Interviewer: The target is an oxalate-binding protein from Eubacteriales: MPIFKEKNTMVAENRFGGNGSVVTTHVLDEELYNGQIKLYSMTTLKPGCSIGFHKHEGNTETYFILTGKGEYNDNGTITEVSANDSTFTADGESHGLANIGTEDLVFMALIVNNPK

The starting nanobody, numbered sequentially along its chain, is: QVQLVESGGGLVQAGGSLRLSCAASGYTLSKANVGWYRQAPGKERELVAGIDLFIGSTYYADSVKGRFTISRDNAKNTVYLQMNSLKPEDTAVYYCAAQVDLKTPEYYWGQGTQVTVSS

A model of the two together, with the target as the first chain:
């Protein structure tokens, strides 16, 4: 019965040239991605931390914000995101996300590979 | 024990090129987040370029975009930094860094290689 209580958590520093740490918790065992999902995670940015601006090639990405406030860079256009906002980055597009608030910015991230 | 050994630094005239190498032992670099950092005298160490382990894409500090290229040769367990169109402000000690335990923000560092760009 696949209920995952223990999860794989990773920490990356300066991810894509951003500031501080990005804490990524896979919400499924990676072998279950079945070549279709590249990442399905709950991701945390502490205040002042960021995911640097980067391009997606061969895949798309969605964030869904659970808590906190962020500065979202959508292909060079800066906007603010907060709880219940969703983002979508298409194949060939770029984005980044910074925690500009005083509380943790927590969001779900889903990267889906293009069809083969 | 993970060891990183940089080479390829030296003195070069502005506009010139250098290729830095970082040979790893004790760990397979294709399983690590890897990058190049530099520290100029009196300044904080800064990220120059990296390869994201998970997505596989490369990324660069704004100050070096279009001039520097990071790459990896998995057969040689080696990471490179090709530096073109060098400027005096690129003068620094360049460090290779690798995160091998993805559960911690701790990195292994090489000893560094000096790059000096004369005007």
């Amino acid at each position: 019965m696949p209920i995952f209580k223990e999860k794989n958590t990773m920490v990356a520093e300066n991810r894509f040239g951003g500031n501080g740490s990005v804490v990524t918790t896979h919400v499924l065992d990676e072998e279950l991605y079945n070549g279709q999902i590249k990442l399905y995670s709950m991701t945390t940015l502490k205040p002042g931390c960021s995911i640097g601006f980067h391009k997606h090639e061969g895949n798309t990405e969605t964030y869904f914000i659970l808590t906190g406030k962020g500065e979202y860079n959508d292909n060079g256009t800066i906007t603010e995101v907060s709880a219940n906002d969703s983002t979508f980055t298409a194949d060939g597009e770029s984005h980044g996300l910074a925690n500009i608030g005083t509380e943790d910015l927590v969001f779900m991230a889903l990267i889906v590979n293009n069809p083969k | 024990q993970v060891q990183l050994v940089e080479s390829g630094g030296g003195l070069v005239q502005a506009g010139g090129s250098l290729r830095l190498s970082c040979a790893a032992s004790g760990y397979t670099l294709s399983k690590a987040n890897v990058g190049w950092y530099r520290q100029a005298p009196g300044k904080e160490r800064e990220l120059v370029a990296g390869i994201d382990l998970f997505i596989g894409s490369t990324y660069y500090a704004d100050s070096v975009k279009g001039r520097f290229t990071i790459s990896r040769d998995n057969a040689k367990n080696t990471v490179y930094l090709q530096m073109n169109s060098l400027k005096p402000e690129d003068t620094a000690v360049y460090y290779c860094a690798a995160q091998v335990d993805l559960k911690t923000p701790e990195y292994y560092w090489g000893q560094g290689t000096q790059v000096t760009v004369s005007s």

Every structure and binding outcome here is computed rather than measured.

The first round is Phe54Leu/Ile55Val, in the binder's CDR2. Phe54 rests against target His26, Lys38 and Leu39, and Ile55 against Phe16 and Lys38. Is predicted binding lower or higher?

Designer: Higher, so this becomes the working design. Leu54 meets target Met10, Arg15, Thr24 and Leu39, while Val55 touches Lys38 and adds a backbone hydrogen bond to it. Smaller hydrophobic side chains may let the loop settle better.

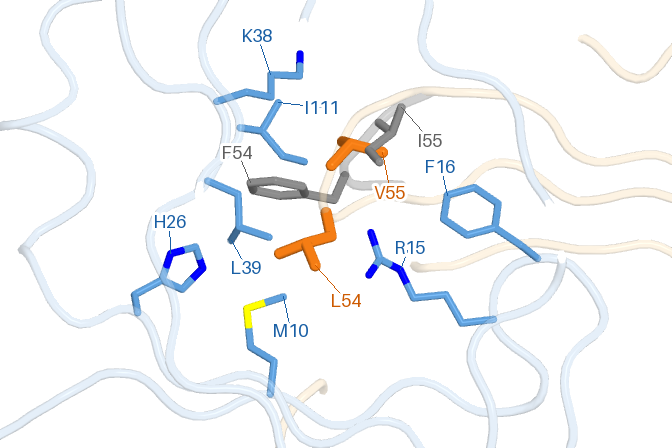
Phe54Leu/Ile55Val near target Met10, Arg15, Lys38 and Leu39, with old side chains gray, new ones orange and target residues blue. In every panel, a dashed line is a polar contact in that particular model; only those that persist from model to model count as bonds in the text.

Interviewer: Next is Asp52Ser/Tyr59Lys, also in CDR2. Asp52 forms a salt bridge with target Arg15 and touches Phe16; Tyr59 lies against Phe16 and Gly17. Which way does this push predicted binding?

Designer: Sharply downward, with no reliable placement on the target. Losing the charge pair, the aromatic ring or both could explain it.

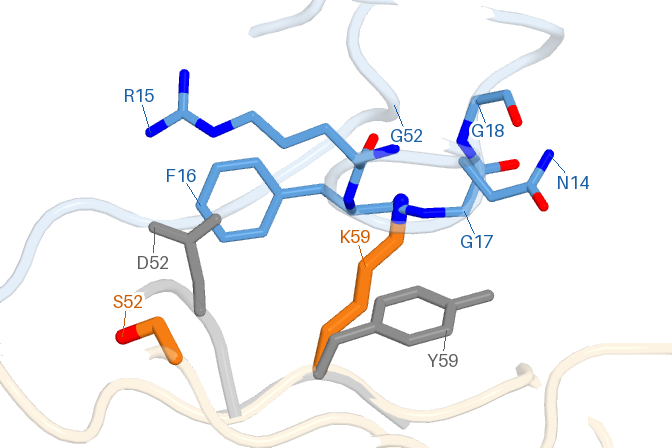
Asp52Ser/Tyr59Lys overlaid on the earlier pose, near target Arg15, Phe16 and Gly17.

Interviewer: In Leu54Tyr/Thr104Lys, Leu54 gives up its place against target Met10, Arg15, Thr24 and Leu39, and Thr104 in CDR3 only grazes Val11. Is the prediction affinity-enhancing, affinity-reducing or neutral?

Designer: Strongly affinity-reducing. Tyr54 touches only target Met10 and His26, Lys104 stays peripheral, and binder Lys103 loses a hydrogen bond to target Asn8. A ring may fit position 54 less well than leucine.

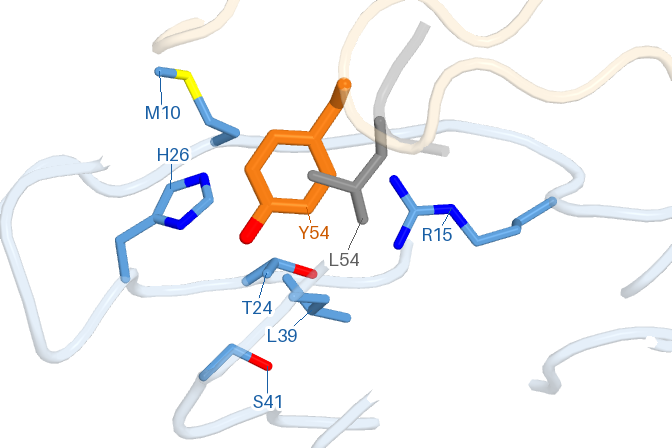
Leu54Tyr near target Met10, Arg15, His26 and Leu39.

Interviewer: Tyr59Val/Leu102Phe replaces the ring on target Phe16 and Gly17, and a CDR3 leucine that touches Met10 and pairs backbones with Val11. Is predicted binding stronger or weaker?

Designer: Much weaker, and the docking is uncertain. Valine may cover too little of the target, or phenylalanine may disturb the backbone pairing.

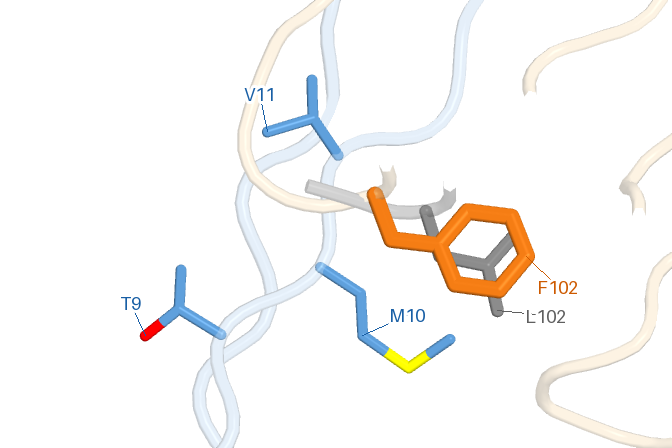
Leu102Phe near target Thr9, Met10 and Val11.

Interviewer: Then comes Ser57Ile/Tyr107Phe. Ser57 in CDR2 just brushes target Phe16, and Tyr107 in CDR3 leans on Glu13. Is this modelled as a better, worse or equivalent binder?

Designer: Better, and both substitutions join the working design. Ile57 sits against target Phe16 and Phe107 keeps Glu13, though binder Leu54 loses target Met10. Extra hydrophobic cover on Phe16 plausibly helps, but neither change appears alone.

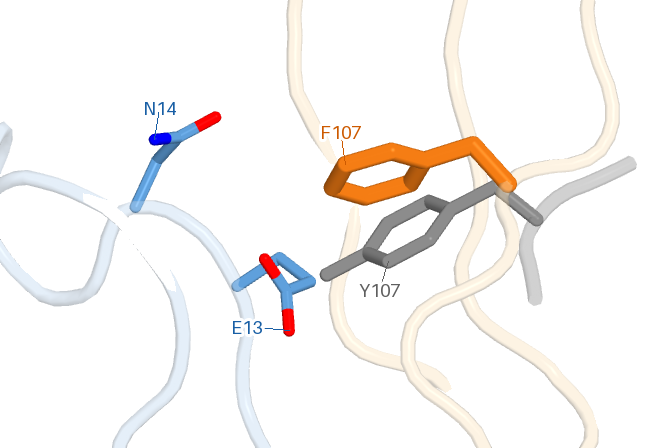
Tyr107Phe near target Glu13 and Asn14.

Interviewer: Asp52Ser/Tyr59His revisits the contacts with target Arg15, Phe16 and Gly17. Is expected binding lower or higher?

Designer: Far lower, without a dependable pose. Histidine keeps a ring, but a smaller, more polar one, and serine again cannot supply the salt bridge.

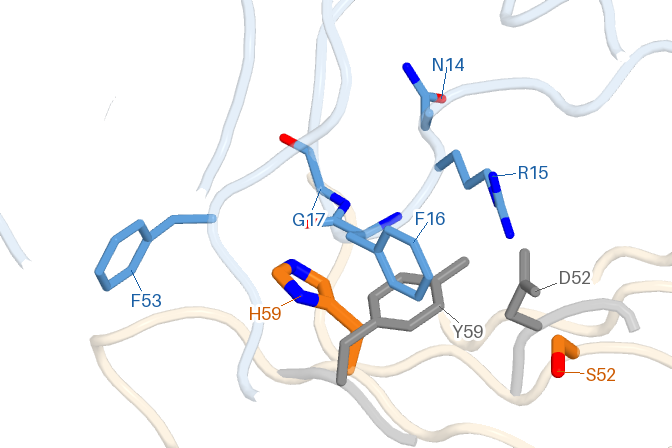
Asp52Ser/Tyr59His overlaid on the earlier pose, near target Arg15, Phe16 and Gly17.

Interviewer: With Tyr59Ala/Pro105Ile, Tyr59 leaves target Phe16 and Gly17, and Pro105 in CDR3 leaves Glu13. Where does predicted binding go?

Designer: Steeply down, and no convincing complex forms. Alanine removes the ring, while losing proline may loosen CDR3.

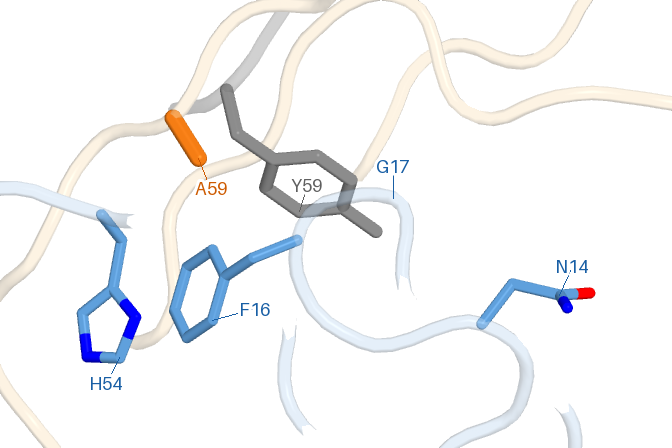
Tyr59Ala near target Phe16 and Gly17.

Interviewer: Consider Val55Gln/Leu102Val. Val55 now touches target Phe16 and Lys38, while Leu102 contacts Met10 and Val11. How would you classify its predicted effect on affinity?

Designer: Strongly reducing, with the binder's position unresolved. Polar glutamine may suit Phe16 poorly, and the shorter valine may miss Met10.

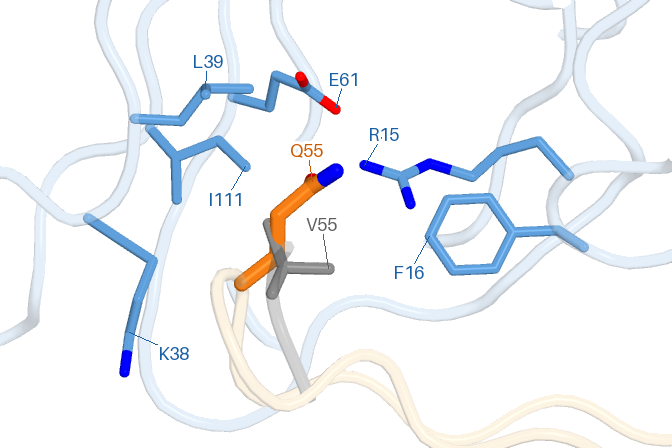
Val55Gln near target Phe16, Lys38 and Leu39.

Interviewer: Ile57Arg/Leu102Gly changes the isoleucine on target Phe16 and that same leucine by Met10 and Val11. Stronger or weaker in the prediction?

Designer: Far weaker, with no trustworthy pose. Arginine puts charge at a hydrophobic contact, and glycine's flexibility could undermine the backbone pairing.

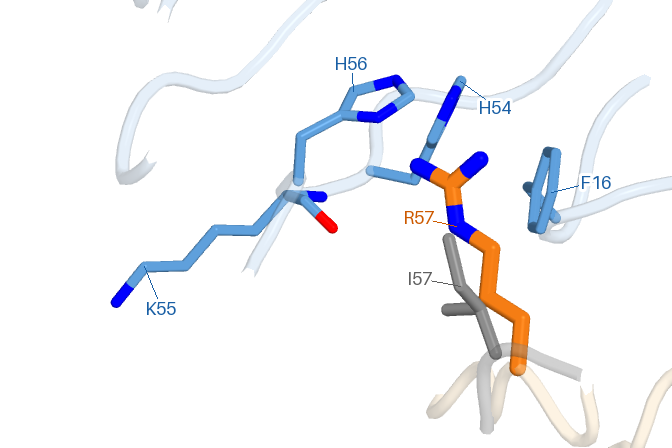
Ile57Arg overlaid on the earlier pose, near target Phe16, His54 and Lys55.

Interviewer: Val55Tyr/Tyr59Leu alters Val55, on target Phe16 and Lys38, and Tyr59, on Phe16 and Gly17. Is the predicted binder better, worse or equivalent?

Designer: Much worse, and it finds no clear seat. Tyrosine may crowd position 55, and leucine lacks a flat face to lay on the target.

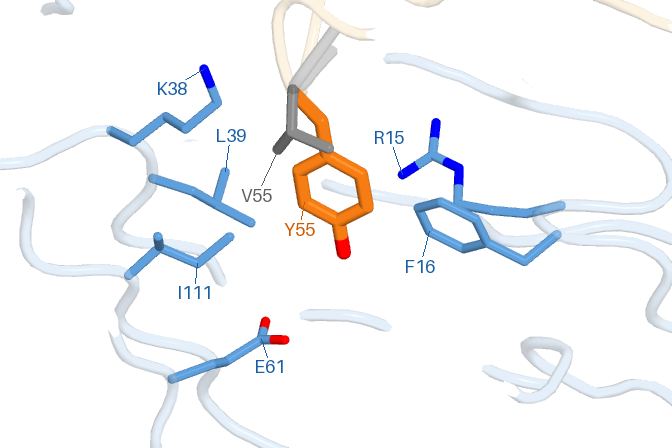
Val55Tyr near target Phe16, Lys38 and Ile111.

Interviewer: Now Leu54Lys/Tyr59Phe. Leu54 contacts target Arg15, Thr24 and Leu39, and Tyr59 still covers Phe16 and Gly17. Is computed binding lower or higher?

Designer: Much lower, with the placement in doubt. I suspect the lysine, which would bring positive charge near target Arg15; phenylalanine removes only a hydroxyl.

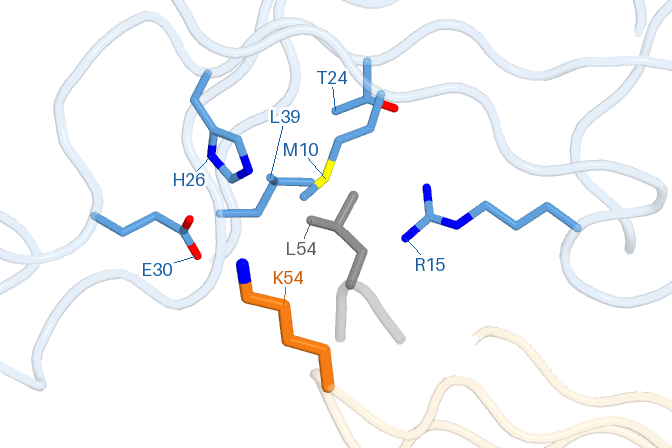
Leu54Lys overlaid on the earlier pose, near target Arg15, Thr24 and Leu39.

Interviewer: Tyr59Phe/Gln99Gly pairs that change beside target Phe16 and Gly17 with one in CDR3, where Gln99 hydrogen-bonds to the backbone of target Val11. Which way does predicted binding move?

Designer: Sharply upward, making this the working design. Phe59 keeps both neighbors, Gly99 only skims target Met10 and Val11, and the pose shifts. Binder Asn33 gains target Met10, and framework Leu47 gains Asn14. Binder Tyr37 moves its hydrogen bond from target Asn14 to the Glu13 backbone. Binder Asp52 packs less on target Arg15 but keeps the salt bridge, and binder Val55 leaves Lys38.

Glycine may make room for this rearrangement, though the credit belongs to the pair. Phe59 is evidently tolerated, which adds to the suspicion on Lys54.

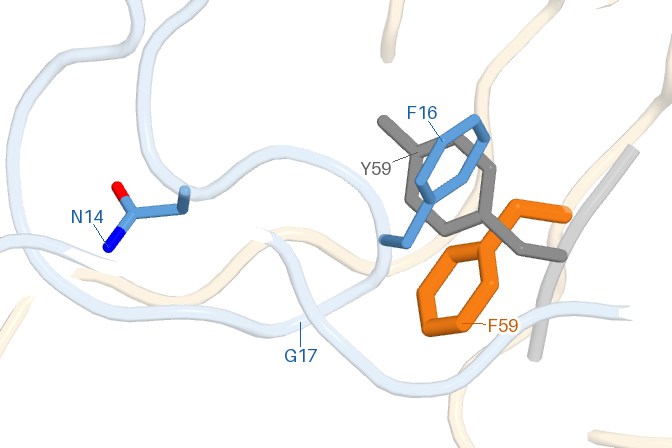
Tyr59Phe near target Asn14, Phe16 and Gly17.

Interviewer: In Phe59Ser/Val100Leu, Phe59 lies on target Phe16 and Gly17, and Val100 in CDR3 scarcely reaches Thr9 and Met10. Does the prediction class it as affinity-enhancing, affinity-reducing or neutral?

Designer: Heavily affinity-reducing. Ser59 touches target Phe16 and hydrogen-bonds to the Gly17 backbone, Leu100 stays marginal, and binder Lys31 gains a salt bridge with target Glu30. However, binder Leu53 loses its backbone bond to target Lys38, and Leu54 loses Met10 and Arg15. The new polar contacts apparently cannot make up for a less well seated CDR2.

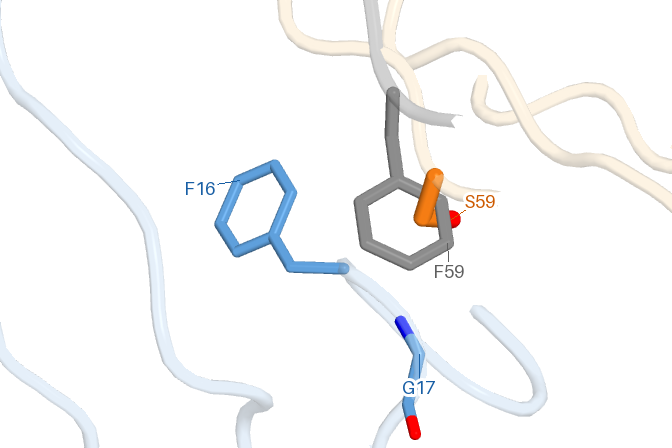
Phe59Ser near target Phe16 and Gly17.

Interviewer: Next is Ile57Val/Pro105Arg. Ile57 now touches target Phe16 and His54, and Pro105 rests on Thr9 and Val11. Is expected binding stronger or weaker?

Designer: Far weaker. Val57 keeps only target Phe16, Arg105 reaches Val23 instead of proline's partners, and binder Val55 loses target Ile111. Both loops seem to give up useful packing.

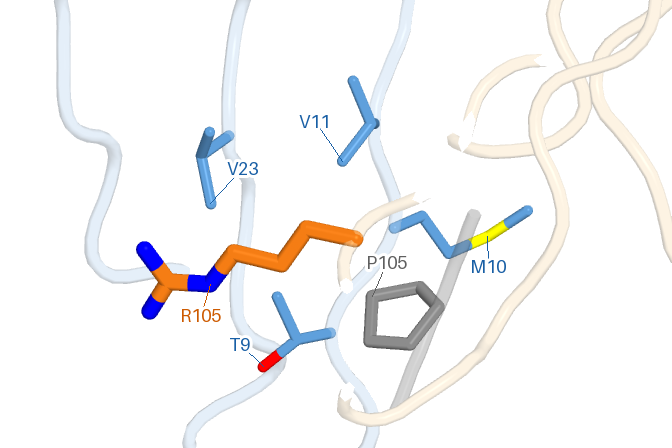
Pro105Arg near target Thr9, Val11 and Val23.

Interviewer: Phe59Ile/Gly99Trp changes the ring on target Phe16 and Gly17, and the glycine skimming Met10 and Val11. Better, worse or equivalent as modelled?

Designer: Much worse, with no credible pose. Tryptophan may be too bulky here, and isoleucine removes the aromatic face.

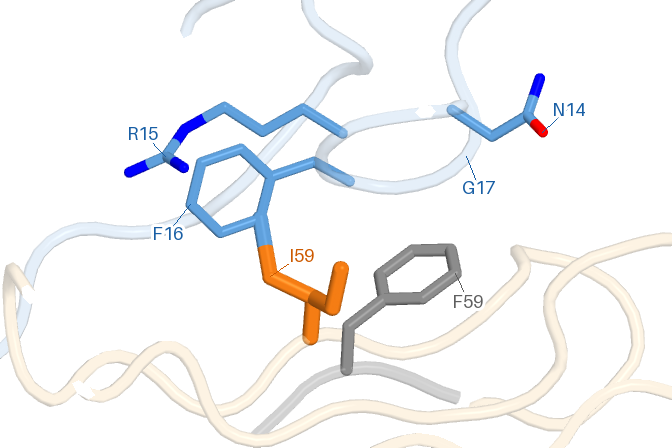
Phe59Ile near target Phe16 and Gly17.

Interviewer: For Leu53Phe/Gly99Ser, Leu53 in CDR2 makes a backbone hydrogen bond to target Lys38, and Gly99 sits lightly by Met10 and Val11. Is predicted binding lower or higher?

Designer: Far lower. Phe53 keeps that bond, Ser99 bonds to the target's Val11 backbone, and binder Pro105 gains target Met10. But binder Phe107 loses target Val11, and framework Trp109 loses Glu13. Even a small side chain at 99 may displace CDR3, although Phe53 could also be responsible.

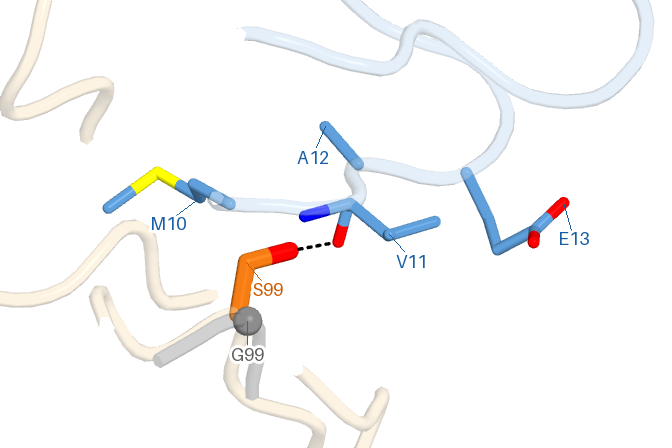
Gly99Ser near target Met10, Val11 and Glu13.

Interviewer: Asp52Tyr/Phe107Arg replaces the aspartate against target Arg15 and Phe16, and the ring spanning Val11, Ala12 and Glu13. In which direction does it push computed binding?

Designer: Far downward, with no settled pose. The salt bridge and an aromatic contact go together, so either loss could matter.

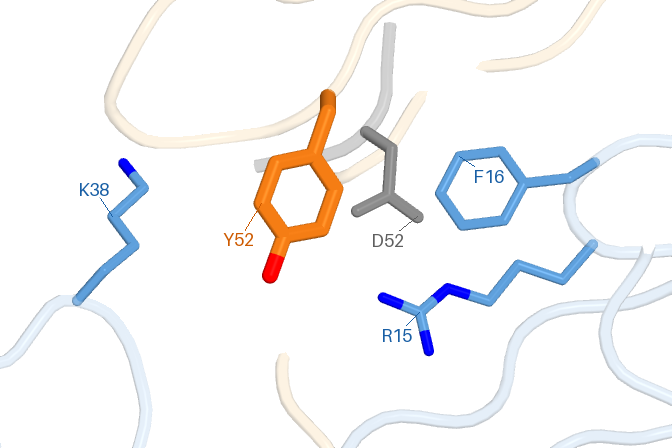
Asp52Tyr overlaid on the earlier pose, near target Arg15, Phe16 and Lys38.

Interviewer: Which design comes out best overall?

Designer: The one carrying Phe54Leu/Ile55Val/Ser57Ile/Tyr59Phe/Gln99Gly/Tyr107Phe, predicted to bind far better than the start, with a confidently modelled interface: QVQLVESGGGLVQAGGSLRLSCAASGYTLSKANVGWYRQAPGKERELVAGIDLLVGITFYADSVKGRFTISRDNAKNTVYLQMNSLKPEDTAVYYCAAGVDLKTPEFYWGQGTQVTVSS

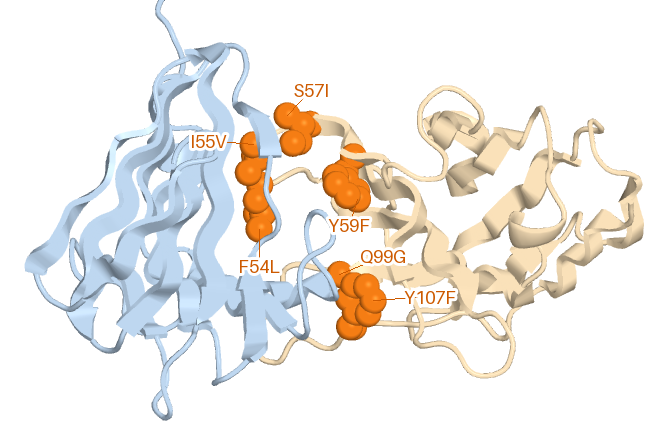
The final complex, with the target pale blue, the binder pale orange and changed side chains as orange spheres.

Interviewer: What does this target want from a binder?

Designer: The predictions favor hydrophobic cover around target Phe16, from binder Val55, Ile57 and an aromatic Phe59. They favor a negative Asp52 opposite target Arg15, and aliphatic Leu54 among target Met10, Arg15, Thr24 and Leu39.

Along the target's Thr9 to Glu13 stretch, they favor a compact binder Gly99, Pro105 for packing and a ring at 107. Binder Leu102 pairs its backbone with target Thr9 in the final pose, and framework Tyr37, Leu47 and Trp109 support the contact at target Glu13 and Asn14.

The predictions argue against removing Asp52, replacing the six-membered ring at 59, adding bulk at 54, 55 or 99, and putting positive charge at 54, 57, 105 or 107. A new hydrogen bond does not appear to repay lost packing. Since every substitution comes with a partner, these single-position preferences remain inferences.